The starting design is an 80-residue helical minibinder set against D-ribose pyranase from Bacillus anthracis.

Target sequence: MKKHGVLNSEIAAVLASLGHTDTIVIADCGLPIPDGVKRIDLAVEIGKPSFLDVLQVVADDMAIEKVTLAEEVINNNAEVNKEIELKLIEPAFEYVCHEQFKEHTKKAKAIIRTGEATPYANVILHAGVIF

Starting binder sequence: QSRRERRRLIARALARQLRRLRRMRRRREHHPLQAVIREVTRIIKRYGNPDERTLELIRLIRKEIQALIEMRREARAANQ

Predicted complex (target, then binder):
Amino acid sequence: MKKHGVLNSEIAAVLASLGHTDTIVIADCGLPIPDGVKRIDLAVEIGKPSFLDVLQVVADDMAIEKVTLAEEVINNNAEVNKEIELKLIEPAFEYVCHEQFKEHTKKAKAIIRTGEATPYANVILHAGVIF
Amino acid sequence: QSRRERRRLIARALARQLRRLRRMRRRREHHPLQAVIREVTRIIKRYGNPDERTLELIRLIRKEIQALIEMRREARAANQ
């Protein structure tokens, strides 16, 4: 039995396979997931699991050098934006318009769908290195 | 009162880490960078919900961390 780290086997497999600059996405329940991108659907019901709970678990087990957010989150979901900043001290922050955000998700190694139903609660995590 | 005292404690602890990071940058020392990141994370988790002034300190800390990461990357590239 795993002692610590991500327990979900699909997420654990993706994290273990990431190369430098590869991306993954943690998404609210409404974000379109492009064809051909791996979907890891965790949503059980509206609100469960929350975006921030999933972000915490992933961030504790992934080297992250940069994060990308939709700029619309700043004014339309300030609480989620604040909590992301508090959870992610090391990475650089990049804000792009939501349409560019959606374009960037096409290159992701996986998109992890949560039950989050608040607006623009999505993040692209760019893999860093530990060395 | 307790909330105000907690906010002052968070701000003081973060300001100390910001000064530490700035000193490291001046001395071109990046060895303890991960320890500082862990300490900042611990301070935020323990003290909880920061106000806007404290959020600005966190953003300044992130800026200094990024500068130190860049210095480390440049130093490693020079040794290759």
């Amino acid at each position: 039995m795993k002692k610590h780290g991500v327990l979900n086997s699909e997420i654990a497999a993706v994290l273990a396979s990431l190369g430098h600059t590869d991306t993954i996405v943690i998404a609210d329940c409404g974000l379109p997931i492009p064809d051909g991108v791996k979907r890891i659907d965790l949503a059980v019901e509206i609100g469960k699991p929350s975006f921030l709970d999933v972000l915490q678990v992933v961030a504790d087990d992934m080297a992250i050098e940069k994060v990308t957010l939709a700029e619309e989150v700043i004014n339309n979901n300030a609480e989620v934006n604040k909590e992301i900043e508090l959870k992610l001290i090391e990475p650089a922050f990049e804000y792009v318009c939501h349409e560019q955000f959606k374009e960037h998700t096409k290159k992701a190694k996986a998109i992890i769908r949560t039950g989050e139903a608040t607006p623009y609660a999505n993040v692209i995590l760019h893999a860093g290195v530990i060395f | 009162q307790s909330r105000r005292e907690r906010r002052r404690l968070i701000a003081r602890a973060l300001a100390r880490q910001l000064r530490r990071l700035r000193r490291m940058r001046r001395r071109r020392e990046h060895h303890p960078l991960q320890a500082v990141i862990r300490e900042v994370t611990r301070i935020i988790k323990r003290y909880g919900n920061p106000d806007e002034r404290t959020l600005e300190l966190i953003r300044l800390i992130r800026k200094e961390i990024q500068a130190l990461i860049e210095m480390r990357r440049e130093a490693r590239a020079a040794n290759q």

All structures and binding effects described here come from computation rather than measurement.

The binder rests its second and third helices against a target helix carrying Lys82, Glu85 and Leu86, and against the loop and strand that follow, from Leu88 to Phe93. Binder residues Val40, Ile44, Pro50 and Leu55 cover the target's hydrophobic Leu86 and Ile89. Around them, the binder's Arg59 and Arg62 pair with target Glu85, its Gln34 and Gln66 hydrogen-bond to target Glu90, and its Arg76 reaches the backbone of target Phe131. Each mutant is made by editing the baseline, the best binder so far.

What happens on changing isoleucine 37 to arginine and isoleucine 69 to tyrosine? Ile37 lies against target Glu90, which Ile69 only grazes.

Prediction: Computed affinity decreases sharply, and the mutant has no reliable placement on the target. An arginine near a glutamate looks attractive, but either larger side chain may crowd the site, and their effects cannot be separated.

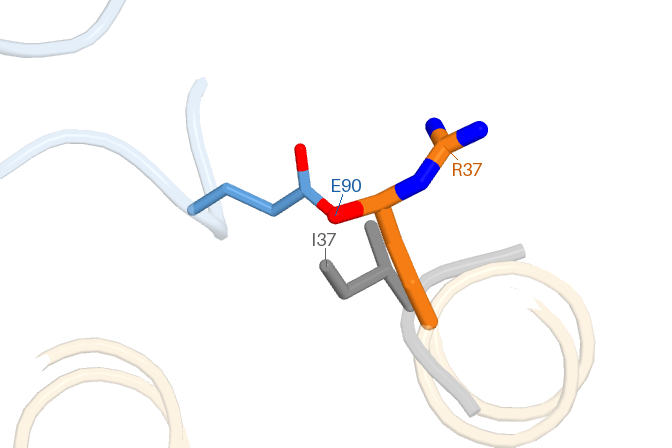
Isoleucine 37 to arginine, with the old side chain in gray, the new one in orange and target Glu90 in blue. These views use one predicted model apiece and draw its polar contacts as dashes; only those that persist from model to model count as bonds in the text.

How does the binder respond to changing threonine 41 to glutamate and leucine 55 to arginine? Thr41 brushes target Ile89, while Leu55 rests on target Lys82 and Leu86.

Prediction: Modelled binding is reduced, and the binder's position becomes uncertain. Both edits bring charge to a hydrophobic patch, where shedding water would probably be costly.

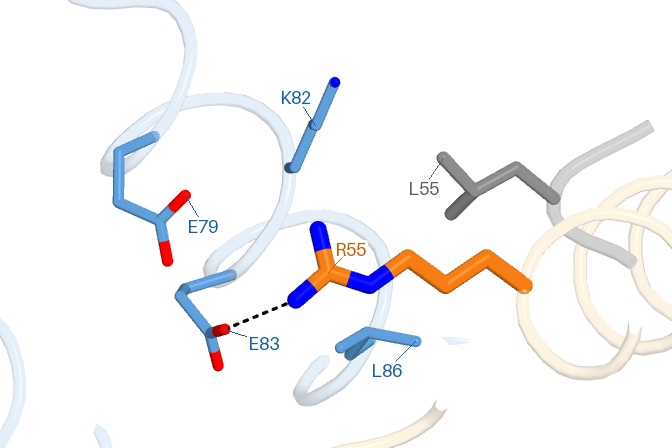
Leucine 55 to arginine, beside target Glu79, Lys82, Glu83 and Leu86.

What if the only edit is arginine 62 to isoleucine? Arg62 forms a salt bridge with target Glu85, hydrogen-bonds to the target backbone at Glu85 and Leu88, and leans on target Phe93.

Prediction: The edit is expected to be severely damaging, and no dependable complex emerges. Isoleucine has neither the charge nor the hydrogen-bond donors of arginine's side chain, which suggests that hydrophobic contact alone is insufficient here.

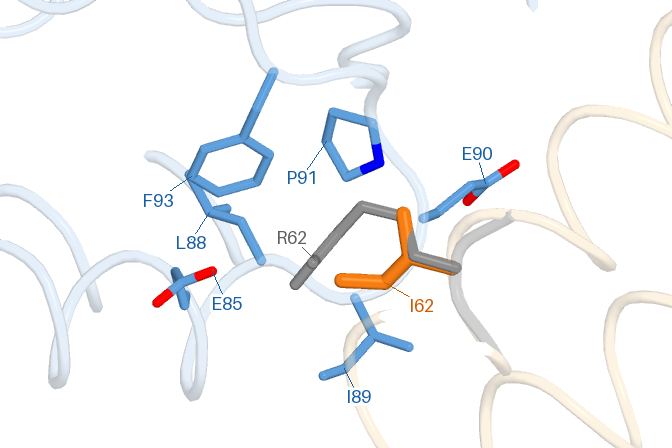
Arginine 62 to isoleucine, overlaid on the baseline pose, with target Glu85, Leu88 to Pro91, and Phe93.

What follows from changing leucine 55 to methionine? This third-helix leucine sits against target Lys82 and Leu86.

Prediction: Computed affinity increases, and the mutant becomes the baseline. Met55 keeps both contacts and adds target Glu85, probably because its longer, flexible chain follows the helix surface more closely. The gain comes even as binder Arg62 trades its backbone hydrogen bonds for contact with target Ile89, and binder Ile65 eases away from target Glu90.

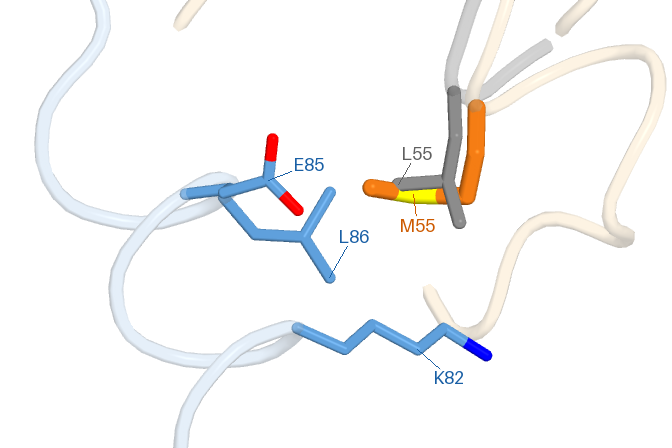
Leucine 55 to methionine, with target Lys82, Glu85 and Leu86.

What does a charge reversal, glutamate 56 to arginine, do? Glu56 neighbours Met55 in the binder and has no lasting target contact.

Prediction: Modelled binding is essentially unchanged, so the baseline stays. Arg56 finds no partner either. Binder Arg62 and Ile65 revert to their starting contacts, without net benefit.

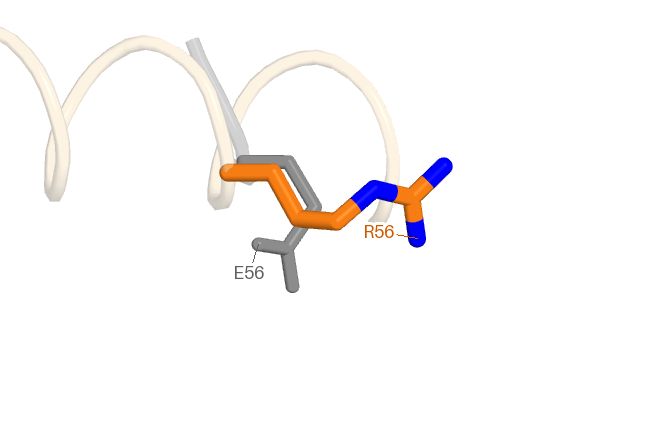
Glutamate 56 to arginine, with no target residue near enough to draw.

How does arginine 62 to glutamine fare? In this baseline, Arg62 lies against target Glu85, Ile89 and Phe93 and pairs with the charge of Glu85.

Prediction: There is a large decrease in predicted affinity. Gln62 still touches target Phe93 and hydrogen-bonds to the backbone of target Pro91, but the salt bridge is gone. A shorter, neutral side chain apparently cannot span the same site.

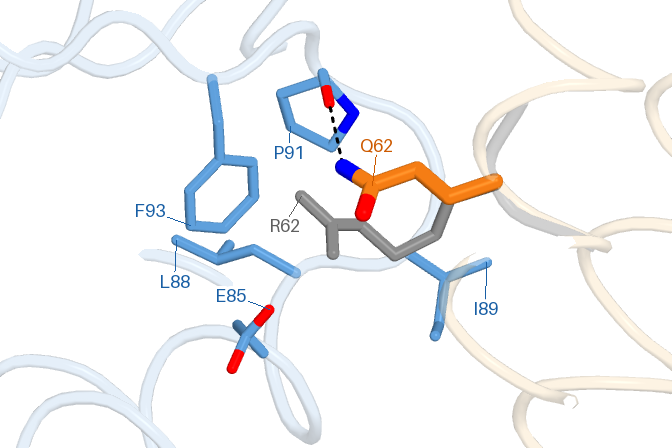
Arginine 62 to glutamine, among target Glu85, Leu88, Ile89, Pro91 and Phe93.

What is the effect of isoleucine 65 to methionine? Ile65 makes only glancing contact with target Ile89 and Glu90.

Prediction: Modelled binding is reduced. Met65 settles against target Ile89, and binder Arg62 exchanges its packing there for hydrogen bonds to the target backbone. These contacts do not explain the loss.

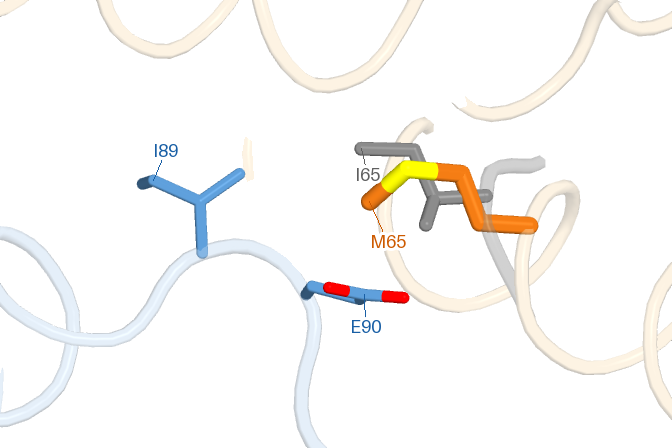
Isoleucine 65 to methionine, next to target Ile89 and Glu90.

What comes of pairing proline 32 to glycine with isoleucine 44 to valine? Pro32 is in a binder loop with no steady target contact, and Ile44, on the second helix, touches target Leu86.

Prediction: The pair is predicted to be advantageous, and both edits join Met55 in the baseline. Val44 still meets target Leu86, Gly32 makes no lasting contact, and binder Pro50 gains contact with target Lys82. A smaller side chain or a freer loop may let the binder seat more closely, but neither edit is tested alone.

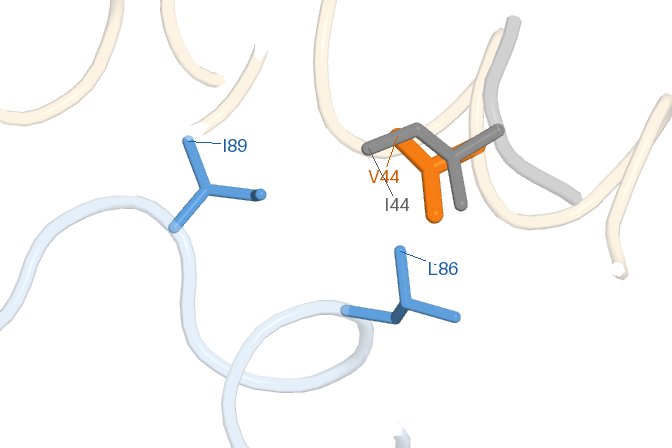
Isoleucine 44 to valine, with target Leu86 and Ile89.

How does asparagine 49 to aspartate affect the complex? Asn49, in the loop between the binder's contacting helices, just reaches target Lys82.

Prediction: The edit is predicted to be tolerated, with no gain, and is not kept. Asp49 forms no stable contact with the lysine despite its opposite charge, perhaps because both remain well solvated.

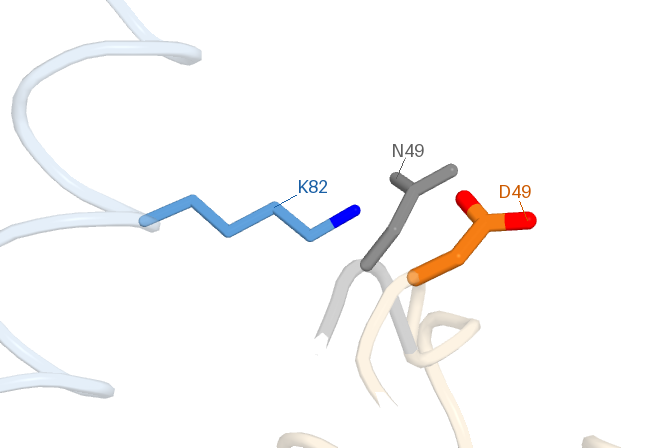
Asparagine 49 to aspartate, shown with target Lys82.

What about asparagine 49 to tyrosine, proline 50 to leucine and arginine 59 to asparagine together? Asn49 skims target Lys82. Pro50 rests on target Lys82 and Leu86, with a backbone hydrogen bond to the lysine, and Arg59 forms a salt bridge with target Glu85.

Prediction: Computed affinity decreases steeply. Tyr49 has no steady partner, and Leu50 and Asn59 hardly reach the target. Target Glu85 loses its salt bridges to binder positions 59 and 62, along with its contact with binder Met55. This end of the interface seems to loosen as a whole, though no single edit can be blamed.

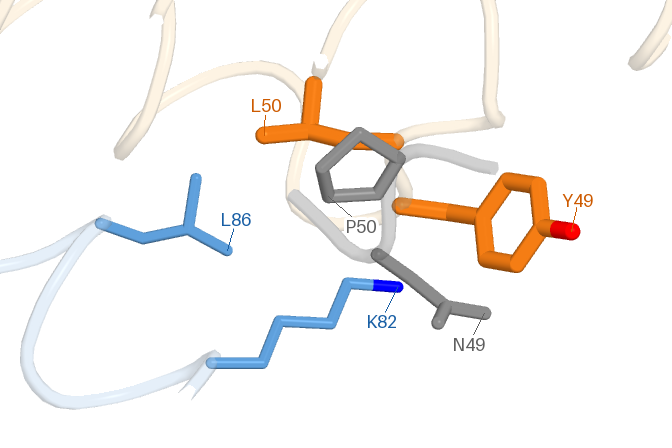
Proline 50 to leucine and asparagine 49 to tyrosine, with target Lys82 and Leu86.

What does arginine 62 to glutamine do now that the binder carries Gly32 and Val44? Arg62 still contacts target Glu85, Ile89 and Phe93, salt bridge included.

Prediction: Once more, modelled binding is greatly reduced. This time Gln62 hydrogen-bonds to the backbone of target Leu88. Its partner differs between the two mutants, but neither arrangement appears to replace arginine's charge and reach.

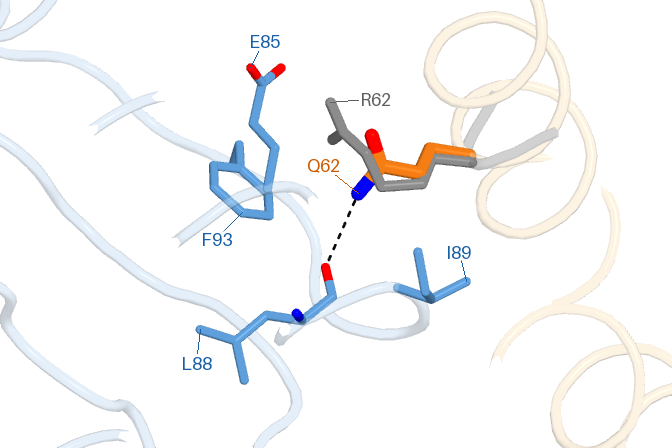
Arginine 62 to glutamine, with target Glu85, Leu88, Ile89 and Phe93.

How does a mutant with lysine 45 to asparagine and arginine 62 to histidine compare? Lys45 lightly touches target Gln56 and Asp60, while Arg62 stretches between target Glu85 and Phe93.

Prediction: The combination is expected to be highly damaging, and it yields no trustworthy bound arrangement. Histidine is shorter than arginine and mostly uncharged at neutral pH, a likely cause, although losing the lysine may contribute.

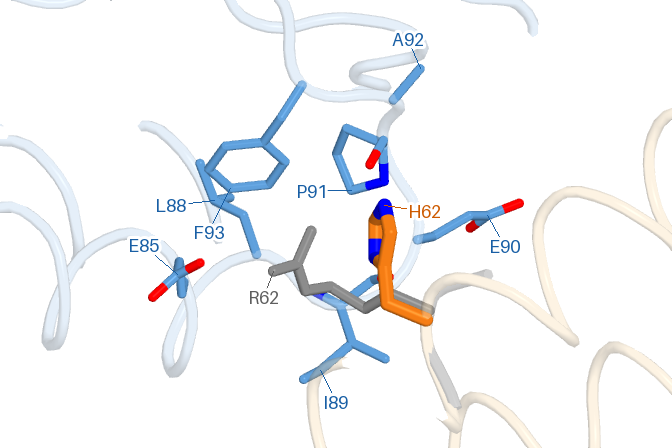
Arginine 62 to histidine, with target Glu85 and Leu88 to Phe93.

What results from glutamine 34 to lysine, threonine 41 to tryptophan and arginine 62 to isoleucine? Gln34 hydrogen-bonds to target Glu90, Thr41 grazes target Ile89, and Arg62 pairs with target Glu85.

Prediction: Computed affinity decreases greatly, leaving the binding geometry unresolved. Ile62 alone is already predicted to be very damaging in the starting design, so this mutant says little about the other two edits, except that they do not compensate.

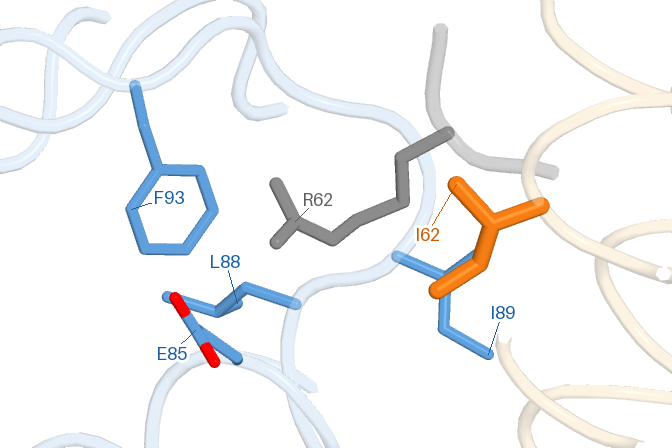
Arginine 62 to isoleucine, near target Glu85, Leu88, Ile89 and Phe93.

What if the third helix takes methionine 55 to tryptophan, arginine 62 to leucine and glutamine 66 to methionine? Met55 covers target Lys82, Glu85 and Leu86, and Arg62 holds its salt bridge. Gln66 hydrogen-bonds to the backbone of target Glu90 and touches target Ala92.

Prediction: Modelled binding is strongly reduced, with no well-defined complex. Two polar contacts are replaced by side chains unable to make them, and tryptophan may be too bulky for its site. Any of these could contribute.

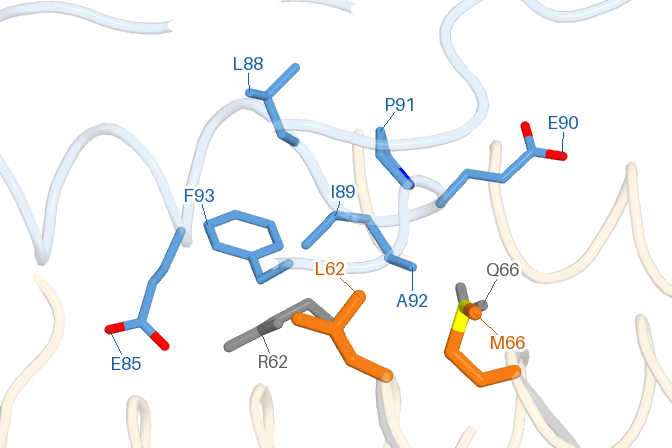
Arginine 62 to leucine and glutamine 66 to methionine, overlaid on the baseline pose, with target Glu85 and Leu88 to Phe93.

How do histidine 30 to tyrosine, lysine 63 to alanine and isoleucine 69 to lysine fare together? His30 and Lys63 have no steady target partners, and Ile69, on the third helix, sits at the edge of target Glu90.

Prediction: Modelled binding is improved, and all three edits enter the baseline. Lys69 forms a salt bridge with target Glu90, while Tyr30 and Ala63 make no lasting contact. Binder Arg62 shifts to hydrogen-bond with the target backbone at Glu85, Leu88 and Ile89. The new charge pair is a plausible reason for the gain, but no mutant isolates it.

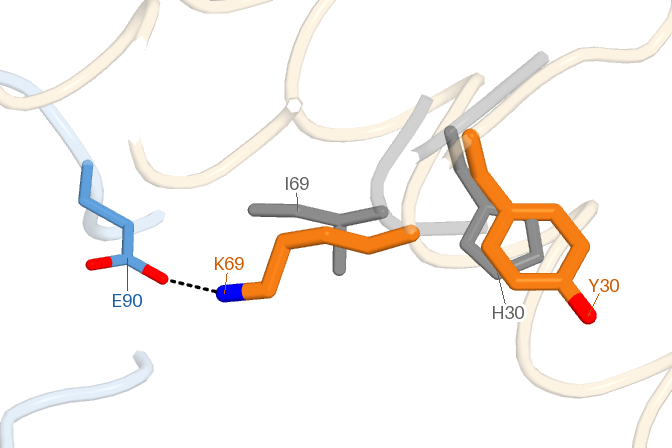
Isoleucine 69 to lysine and histidine 30 to tyrosine, with target Glu90.

What is expected from valine 44 to glutamate with isoleucine 65 to arginine? Val44 lies on target Leu86, and Ile65 borders target Ile89 and Glu90.

Prediction: A large decrease in computed affinity follows, and the binder cannot be placed with confidence. A carboxylate against leucine is probably unfavorable, and Arg65 may crowd the binder's positively charged Arg62 and Lys69.

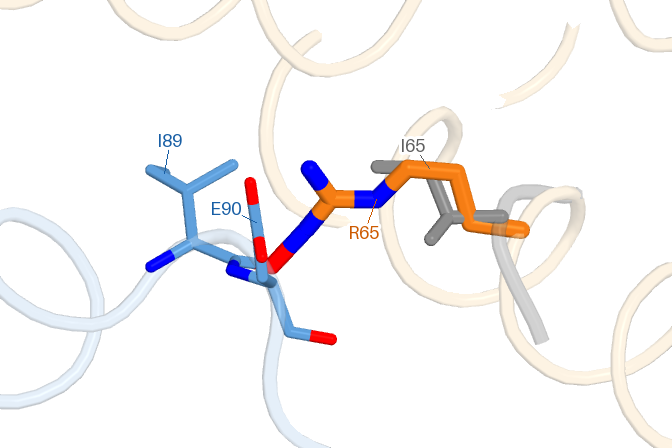
Isoleucine 65 to arginine, beside target Ile89 and Glu90.

What happens with leucine 9 to alanine, threonine 41 to isoleucine and arginine 53 to glutamate? Leu9, on the first helix, and Arg53, on the third, lack steady target contacts, while Thr41 brushes target Ile89.

Prediction: The edits are predicted to be tolerated, leaving binding about the same, and the baseline stands. Ile41 now presses against target Ile89, but binder Gln34 loses its hydrogen bond to target Glu90, so the changes may offset each other.

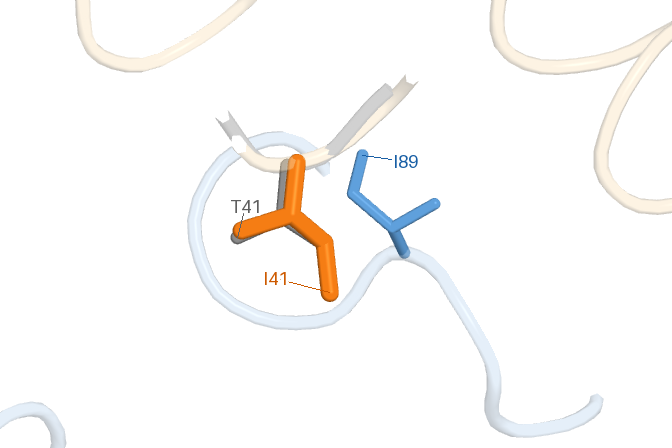
Threonine 41 to isoleucine, with target Ile89.

The best design overall carries Tyr30, Gly32, Val44, Met55, Ala63 and Lys69. Its predicted binding is greatly improved over the start, and its interface is modelled with confidence.

Final binder sequence: QSRRERRRLIARALARQLRRLRRMRRRREYHGLQAVIREVTRIVKRYGNPDERTMELIRLIRAEIQALKEMRREARAANQ

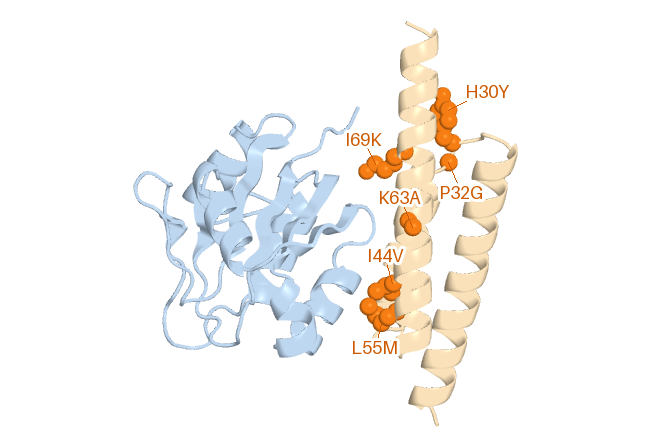
The whole final complex, with the target in pale blue, the binder in pale orange and side chains that differ from the start as orange spheres.

Against this target, the predictions most clearly favor arginine at binder position 62, where a long, positive side chain can reach target Glu85, the loop backbone and Phe93. Every mutant that replaces it has much lower predicted affinity, including the single edits to isoleucine and glutamine. Its backbone hydrogen bonds, however, come and go without tracking the outcome. The favored design also meets target Glu85 with Arg59, and surrounds target Glu90 with Gln34, Ile37, Gln66 and Lys69.

Over target Leu86 and Ile89, the predictions favor modestly sized nonpolar side chains on the binder: Val40, Val44, Pro50 and, in preference to leucine, Met55. They disfavor methionine at position 65. On the less direct evidence of combined edits, they also argue against putting charge at positions 44 or 55, or giving up Pro50 and Arg59 together.